Designing a minibinder for an actinomycete DUF1905 protein

Target, a DUF1905 domain-containing protein from Actinomycetes: MSGIEFDTELVKERNAVRLWLPAELAQRLGDERLVPAVVTINGTPVRTTLHKMNGGYMMAVNKAVQGQMGATAGDAVHVLVERDSAERTVEVPANLADALAKAGARDAFDKLTPFRQNELLKSVTSARTDDTRARRIDQAVQALTSTAG

Starting binder, 83 residues: SEEEEEIYEAIVNEMDEDEIIDVFRKLEDKGDREAIKEIVKKMALFQLMHILFKLEDYGYYALARELIRFLDKEELIFYIKNQ

The predicted pose of the binder on its target:
């Protein structure tokens, strides 16, 4: 079974537009509070995280996605929801990877969420000098290997 | 001001959840609790729950607690029921 397929209407709630996966269909996705998913809306795929609410799942549909699919609040849409079971991998630059391995911190880095992994990667890759980059790599390693637990 | 209101509305309407979390983290660092409060007031309940669940998943418990302080009564009750 490749996914959950249904029709629904986009709804404006306060200052946002939302898409609701009804509770009766939500059972097929699971019972987790947050579910990584690819949600295809009128043929436009969105990689997102669905969150549990009122027995179903919800996601925001931001203005960029609305523009891409040509639909907004009040419009009917066709939806395909697929669980995104593939681990979202983050490319680690060789110098950071080497420093993590040397410190025995690679496993700690791998257990971080993709968001926190990307924070560290942005800090390292945005450095304009080799000295700044080396310092930021050391800071990342120290944060992951803190003895004060 | 009207410029601040437009900026806060743009944040809520245009950014994804991780970008909004980045904004909250920067505001927390600056100590700008009034801006945090004003952005929270513009967010829908489903957005607030999504942000709070992600903050907890990311380990940003202090920021999550700060956002919780700005929830209205109905939002807070909903959050507690869904722990």
């Amino acid at each position: 079974m490749s996914g959950i397929e249904f029709d629904t209407e986009l709804v404006k709630e306060r200052n946002a537009v939302r898409l609701w996966l009804p509770a009766e269909l939500a059972q097929r996705l699971g019972d987790e509070r947050l579910v990584p998913a690819v949600v295809t809306i009128n043929g436009t795929p969105v990689r997102t995280t669905l969150h549990k609410m009122n027995g179903g799942y919800m996601m925001a549909v931001n203005k960029a996605v609305q523009g891409q699919m040509g639909a907004t609040a009040g419009d009917a849409v066709h939806v395909l929801v697929e669980r995104d079971s593939a681990e979202r991998t983050v490319e680690v630059p060789a110098n950071l990877a080497d420093a993590l391995a040397k410190a025995g911190a690679r496993d700690a880095f791998d257990k971080l969420t993709p968001f926190r992994q990307n924070e560290l990667l942005k800090s390292v890759t945005s450095a304009r000098t080799d000295d700044t980059r080396a310092r930021r790599i050391d800071q990342a390693v120290q944060a992951l290997t803190s003895t004060a637990g | 001001s009207e410029e601040e209101e437009e900026i806060y509305e743009a944040i809520v309407n245009e950014m994804d959840e991780d970008e909004i979390i980045d904004v909250f983290r920067k505001l927390e660092d600056k100590g700008d609790r009034e801006a945090i409060k004003e952005i929270v007031k513009k967010m829908a309940l489903f957005q607030l729950m999504h942000i709070l669940f992600k903050l907890e998943d990311y380990g940003y418990y202090a920021l999550a607690r700060e956002l919780i302080r700005f929830l209205d009564k109905e939002e807070l009750i909903f959050y507690i029921k869904n722990q």

The site on the target includes strand residues E13, A16 to R18, L34, H51 to M53 and M58 to A60. Loops contribute R14, N15, R33, N54 and N62, and helices add K63, A64, F115 and R116. All structures and effects here come from a prediction model, so real binding may differ.

Each candidate is made from, and compared with, the working design, meaning the best so far. Residues belong to the binder unless assigned to the target.

What does L45→M/E56→L do? In helix 4, L45 touches target M53 and hydrogen-bonds to target E13 through backbone, while E56 forms a salt bridge with target R33. Prediction: the pair is computed to be unfavorable and is dropped. M45 only grazes target E13, and L56 has no steady partner. Leucine cannot pair with arginine's charge, but either replacement could be responsible.

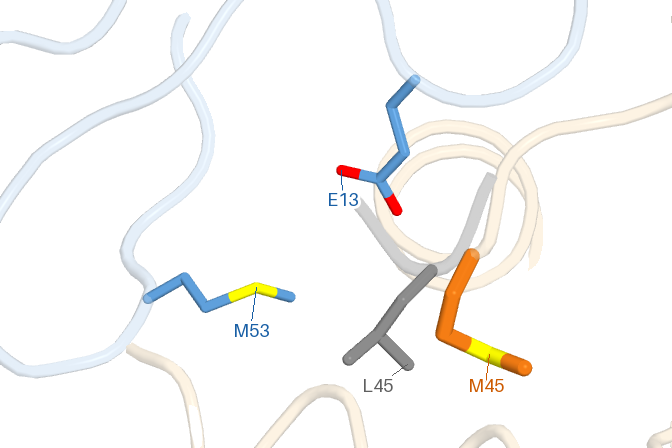
L45→M beside target E13 and M53, with the old side chain gray, the new one orange and target residues blue. Here and below, any dashes link polar atoms that lie close in one sampled model; some don't hold up in repeat predictions, and the text doesn't count them.

How does E9→R/E14→K fare? Both sit in helix 1, where E9 brushes target N15 and E14 rests against target K63. Prediction: it is predicted to impair binding severely and is discarded. The model cannot place this binder with confidence. Repulsion between K14 and target K63 is one possible cause.

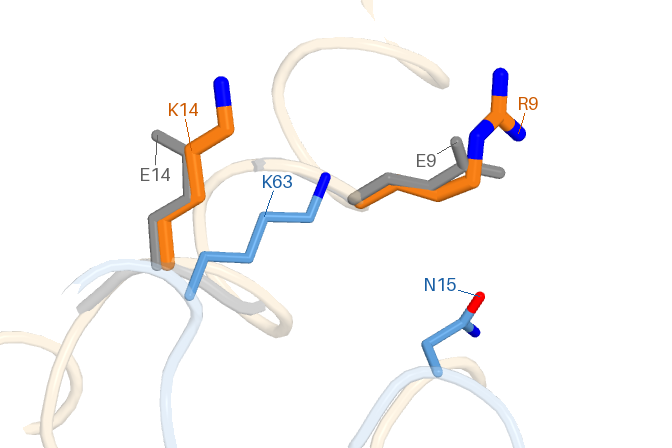
E9→R/E14→K overlaid on the earlier design's pose, with target N15 and K63.

What about Y58→R? This helix 4 tyrosine lies against target T113 and F115. Prediction: the replacement is predicted to weaken binding and is not kept. R58 still touches target F115 and gains a backbone hydrogen bond to target R116, but bonds from K42 and E75 to target N15 and R14 disappear. Positive charge near target R116 may be unwelcome.

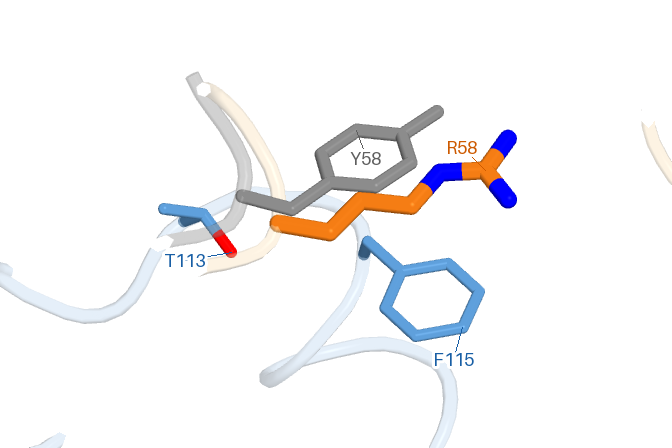
Y58→R with target T113 and F115.

What follows from E14→W/E19→Q? E14 contacts target K63, while E19, in helix 2, has no steady partner. Prediction: the pair is predicted to improve binding and becomes the working design. W14 lies against target K63 and A64, and both W14 and M15 make backbone hydrogen bonds to target N62. The broad ring plausibly covers lysine's hydrocarbon stem, although Q19, still without a partner, may also contribute.

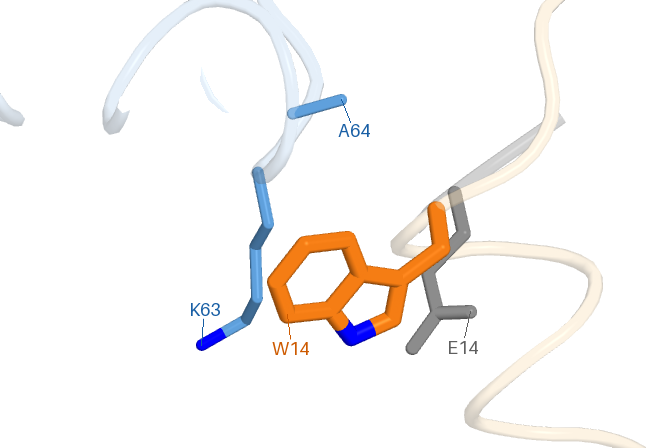
E14→W with target K63 and A64.

How does Q83→E affect the interface? The terminal glutamine hydrogen-bonds to target R33. Prediction: computed binding is about the same, so Q83 stays. E83 hardly reaches the arginine, suggesting that this chain end contributes little.

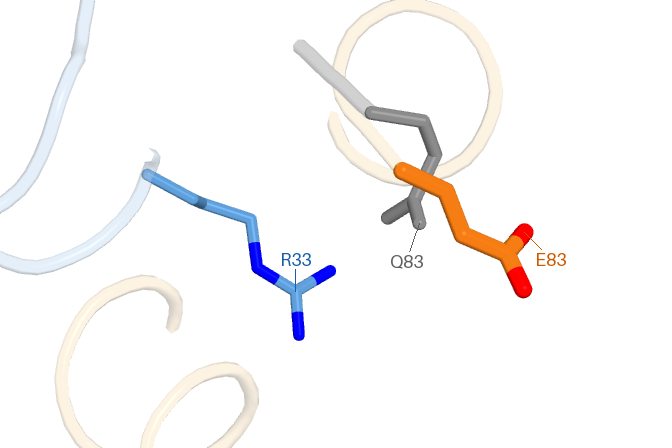
Q83→E with target R33.

What happens with D18→S/F78→P? D18, in helix 2, skims target F115, and F78, in helix 6, leans on target M53. Prediction: this candidate is computed to be unfavorable and is set aside. Neither new residue holds a steady contact. Proline removes the ring and tends to disrupt helices, making it the likelier cause, though it is not tested alone.

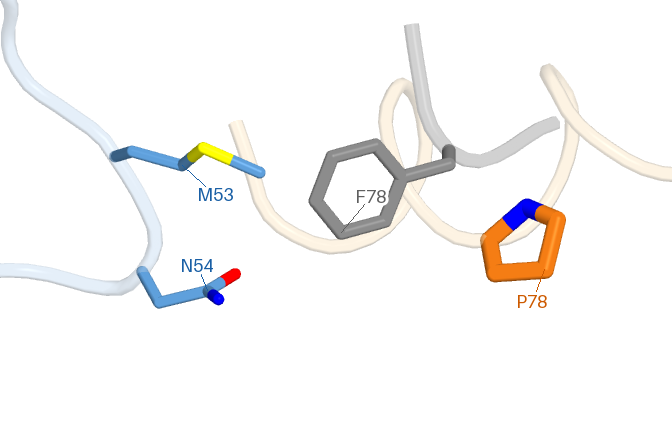
F78→P with target M53 and N54.

And D16→E/Y58→S? Loop residue D16 grazes target N62, and Y58 contacts target F115. Prediction: little change in binding is expected, and neither replacement is adopted. E16 remains marginal, while S58 touches target F115 and R116, with a backbone hydrogen bond to the latter. The ring seems dispensable, so the earlier arginine may have suffered from its charge or length.

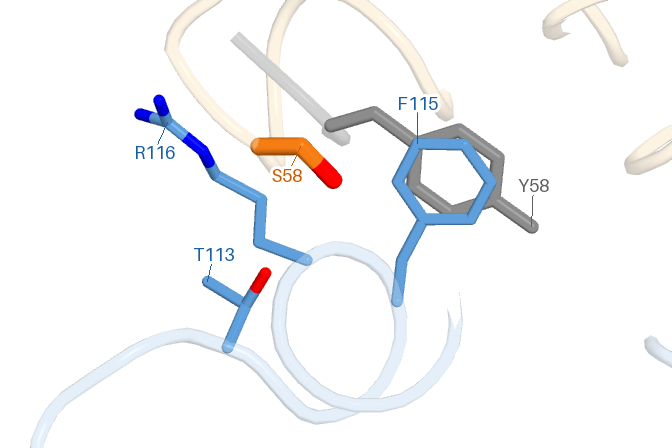
Y58→S with target T113, F115 and R116.

What does F53→Q bring? This helix 4 phenylalanine lies against target R33, L34 and H51. Prediction: it is predicted to strengthen binding and joins the working design. Q53 hydrogen-bonds to target H51 and the backbone of target K52. E17 also bonds to that histidine, while F46 and H50 stop doing so. This partly polar patch may accommodate a slimmer side chain more easily than a rigid ring.

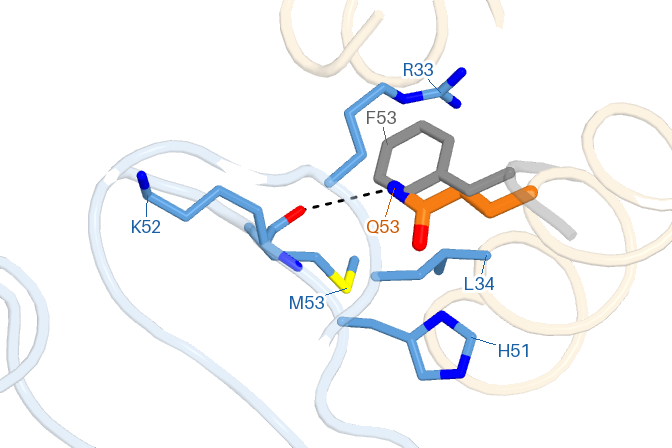
F53→Q with target R33, L34, H51, K52 and M53.

What is the effect of D57→K? The helix 4 aspartate touches target L34. Prediction: the replacement is computed to be strongly unfavorable, and D57 stays. K57 still reaches that leucine, but Q53 loses its packing on target H51 and its bond to target K52. Positive charge near target R33 may displace this stretch of helix.

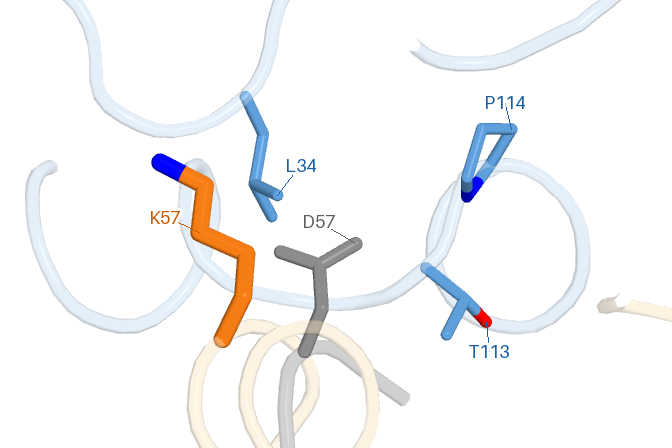
D57→K with target L34, T113 and P114.

How does M15→I turn out? M15, in the loop after helix 1, makes a backbone hydrogen bond to target N62. Prediction: binding is predicted to weaken sharply, so methionine remains. I15 only brushes that asparagine, W14 loses its bond there, and E17 leaves target H51. Isoleucine branches close to the backbone and may distort the loop that positions these neighbors.

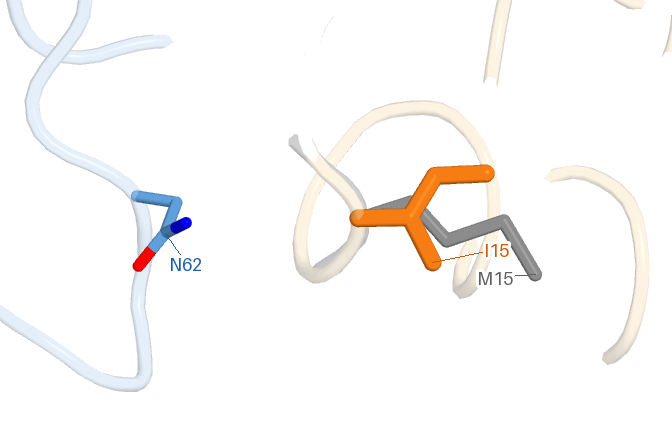
M15→I with target N62.

What comes of N13→E/H50→M? N13, in helix 1, touches target K63 and bonds to it backbone to backbone. H50, in helix 4, contacts target H51, M58 and M59. Prediction: the pair is computed to be favorable and is carried forward. E13 keeps the backbone bond, adds a salt bridge to target K63 and touches target N15. M50 settles against target H51, M53, M59 and A60. Charge pairing or a better fit on this largely nonpolar patch could help, but their shares are unresolved.

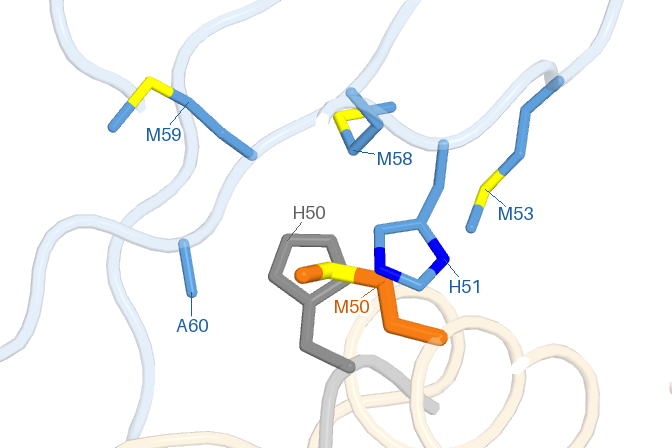
H50→M with target H51, M53, M58, M59 and A60.

What about A44→H/Q53→T? A44, in the loop before helix 4, sits against target E13. Q53 touches target R33 and bonds to target H51 and K52. Prediction: the pair is predicted to impair binding greatly and is rejected. H44 bonds to target E13 and touches target R14, while T53 bonds to target R33 and touches target L34. L45 loses its backbone bond to target E13, hinting at crowding in the loop, though threonine may share the blame.

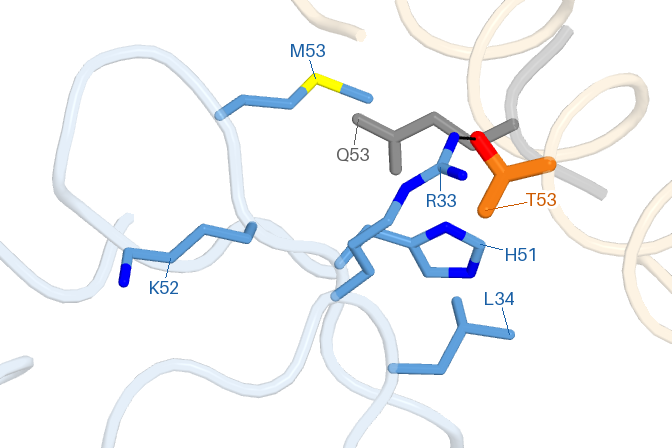
Q53→T with target R33, L34, H51, K52 and M53.

How does F46→D/D57→W compare? F46, in helix 4, nestles among target E13, A16, V17, R18, M58 and A60, and D57 touches target L34. Prediction: this candidate is computed to be highly unfavorable and is left behind. D46 forms a salt bridge with target R18 but approaches the like charge of target E13 and gives up much of the ring's packing. W57 touches target L34 and P114. Losing the ring is the likelier cause, though the replacements are not separated.

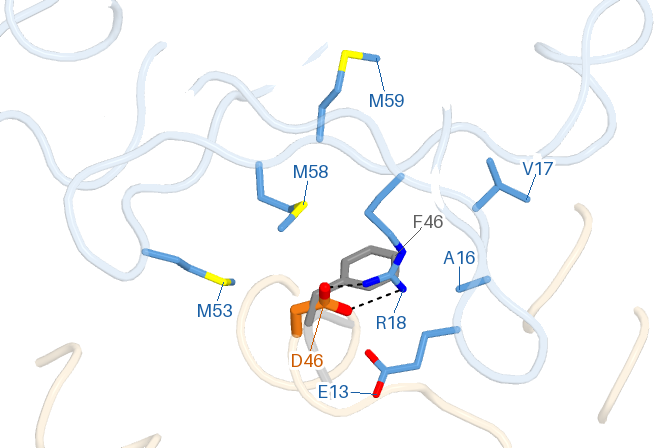
F46→D with target E13, A16, V17, R18, M53, M58 and M59.

What does E13→R do? The binder's E13 touches target N15 and holds target K63 by a salt bridge and a backbone bond. Prediction: the computed effect is roughly neutral, and glutamate stays. R13 keeps the backbone bond and hydrogen-bonds to target N15, although it nears positive target K12. The salt bridge appears replaceable.

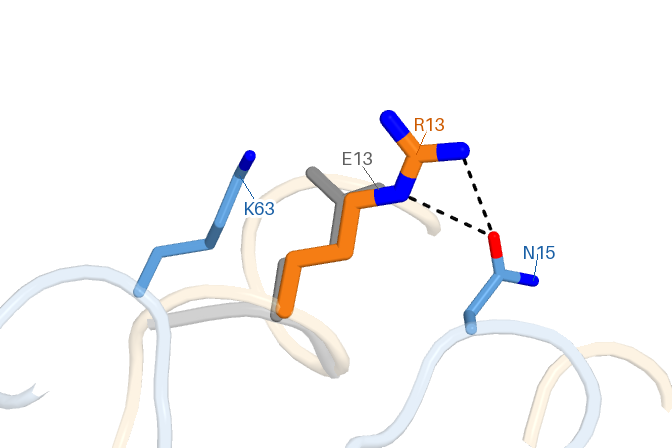
E13→R with target N15 and K63.

What happens with A44→L? The loop alanine rests on target E13. Prediction: it is predicted to weaken binding drastically and is dropped. No reliable arrangement of the complex emerges. Together with the histidine candidate, this suggests little room at position 44.

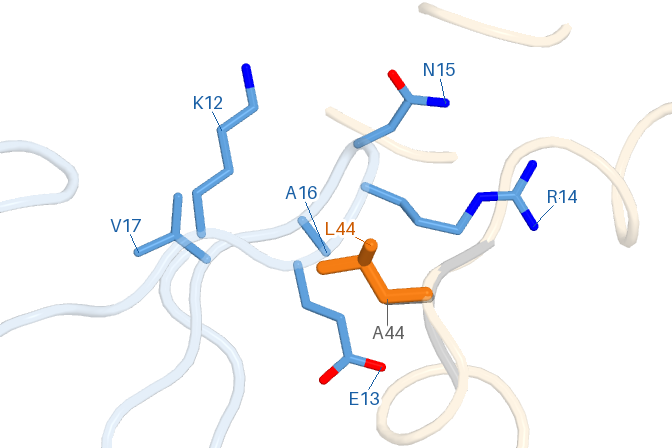
A44→L overlaid on the earlier design's pose, with target K12 through V17.

How does E9→R fare alone? E9 lightly touches target N15. Prediction: binding is expected to stay much the same, and E9 is retained. R9 is equally peripheral. This points to E14→K as the trouble in the earlier pair, although the surrounding design has since changed.

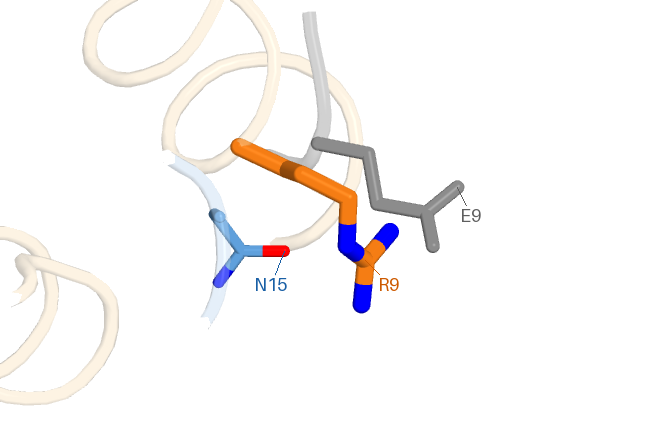
E9→R with target N15.

What follows from M50→A/Q53→G? M50 contacts target H51, M53, M59 and A60, while Q53 touches target R33 and bonds to target H51 and K52. Prediction: no clear change is computed, and the working design stands. A50 touches only target H51, and G53 grazes target R33 and L34. The contacts do not explain this tolerance. Perhaps the earlier gains owed something to removing the rings of H50 and F53.

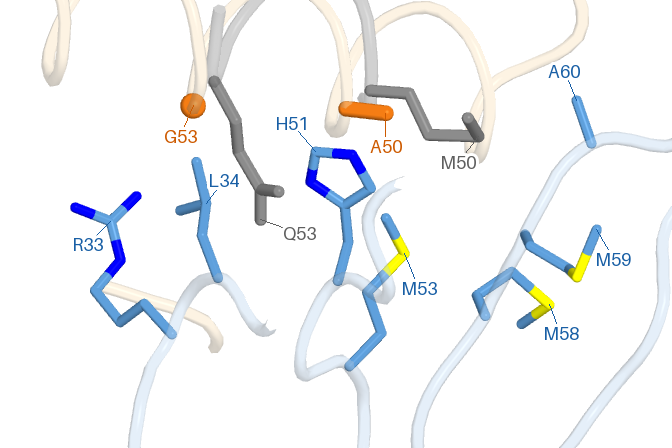
M50→A/Q53→G with target R33, L34, H51, M53, M58, M59 and A60.

The best design overall carries N13→E/E14→W/E19→Q/H50→M/F53→Q. It is predicted to bind far better than the start, with a confidently modelled interface.

Final binder: SEEEEEIYEAIVEWMDEDQIIDVFRKLEDKGDREAIKEIVKKMALFQLMMILQKLEDYGYYALARELIRFLDKEELIFYIKNQ

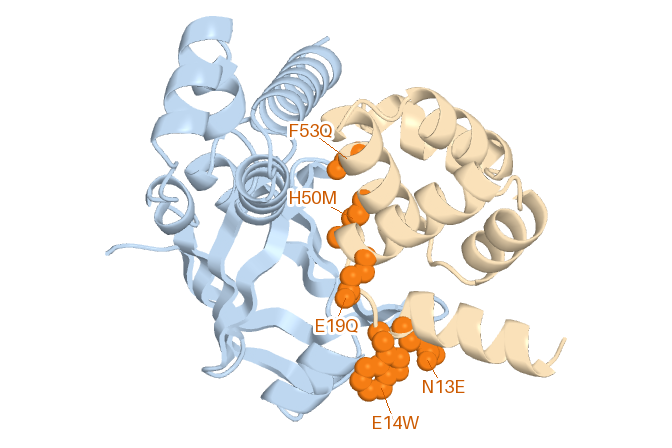
The final complex, with the target pale blue, the binder pale orange and side chains that differ from the start as orange spheres.

The predictions favor a binder that sets F46 into the pocket around target A16, R18, M58 and A60, and lays W14 over target K63 and A64. Backbone bonds from positions 13, 14, 41, 42 and 45 support these contacts. Nearby, the model prefers small alanine at 44, methionine over isoleucine at 15 and aspartate over lysine at 57.

Methionine at 50 and glutamine at 53 suit the surface around target H51, though alanine and glycine together do about as well. Positions 9 and 13 tolerate either charge. The predictions argue against bulk at 44 and positive charge at 57 or 58. From paired replacements alone, they also caution against lysine at 14, aspartate at 46, proline at 78 and giving up L45 along with the E56 salt bridge to target R33.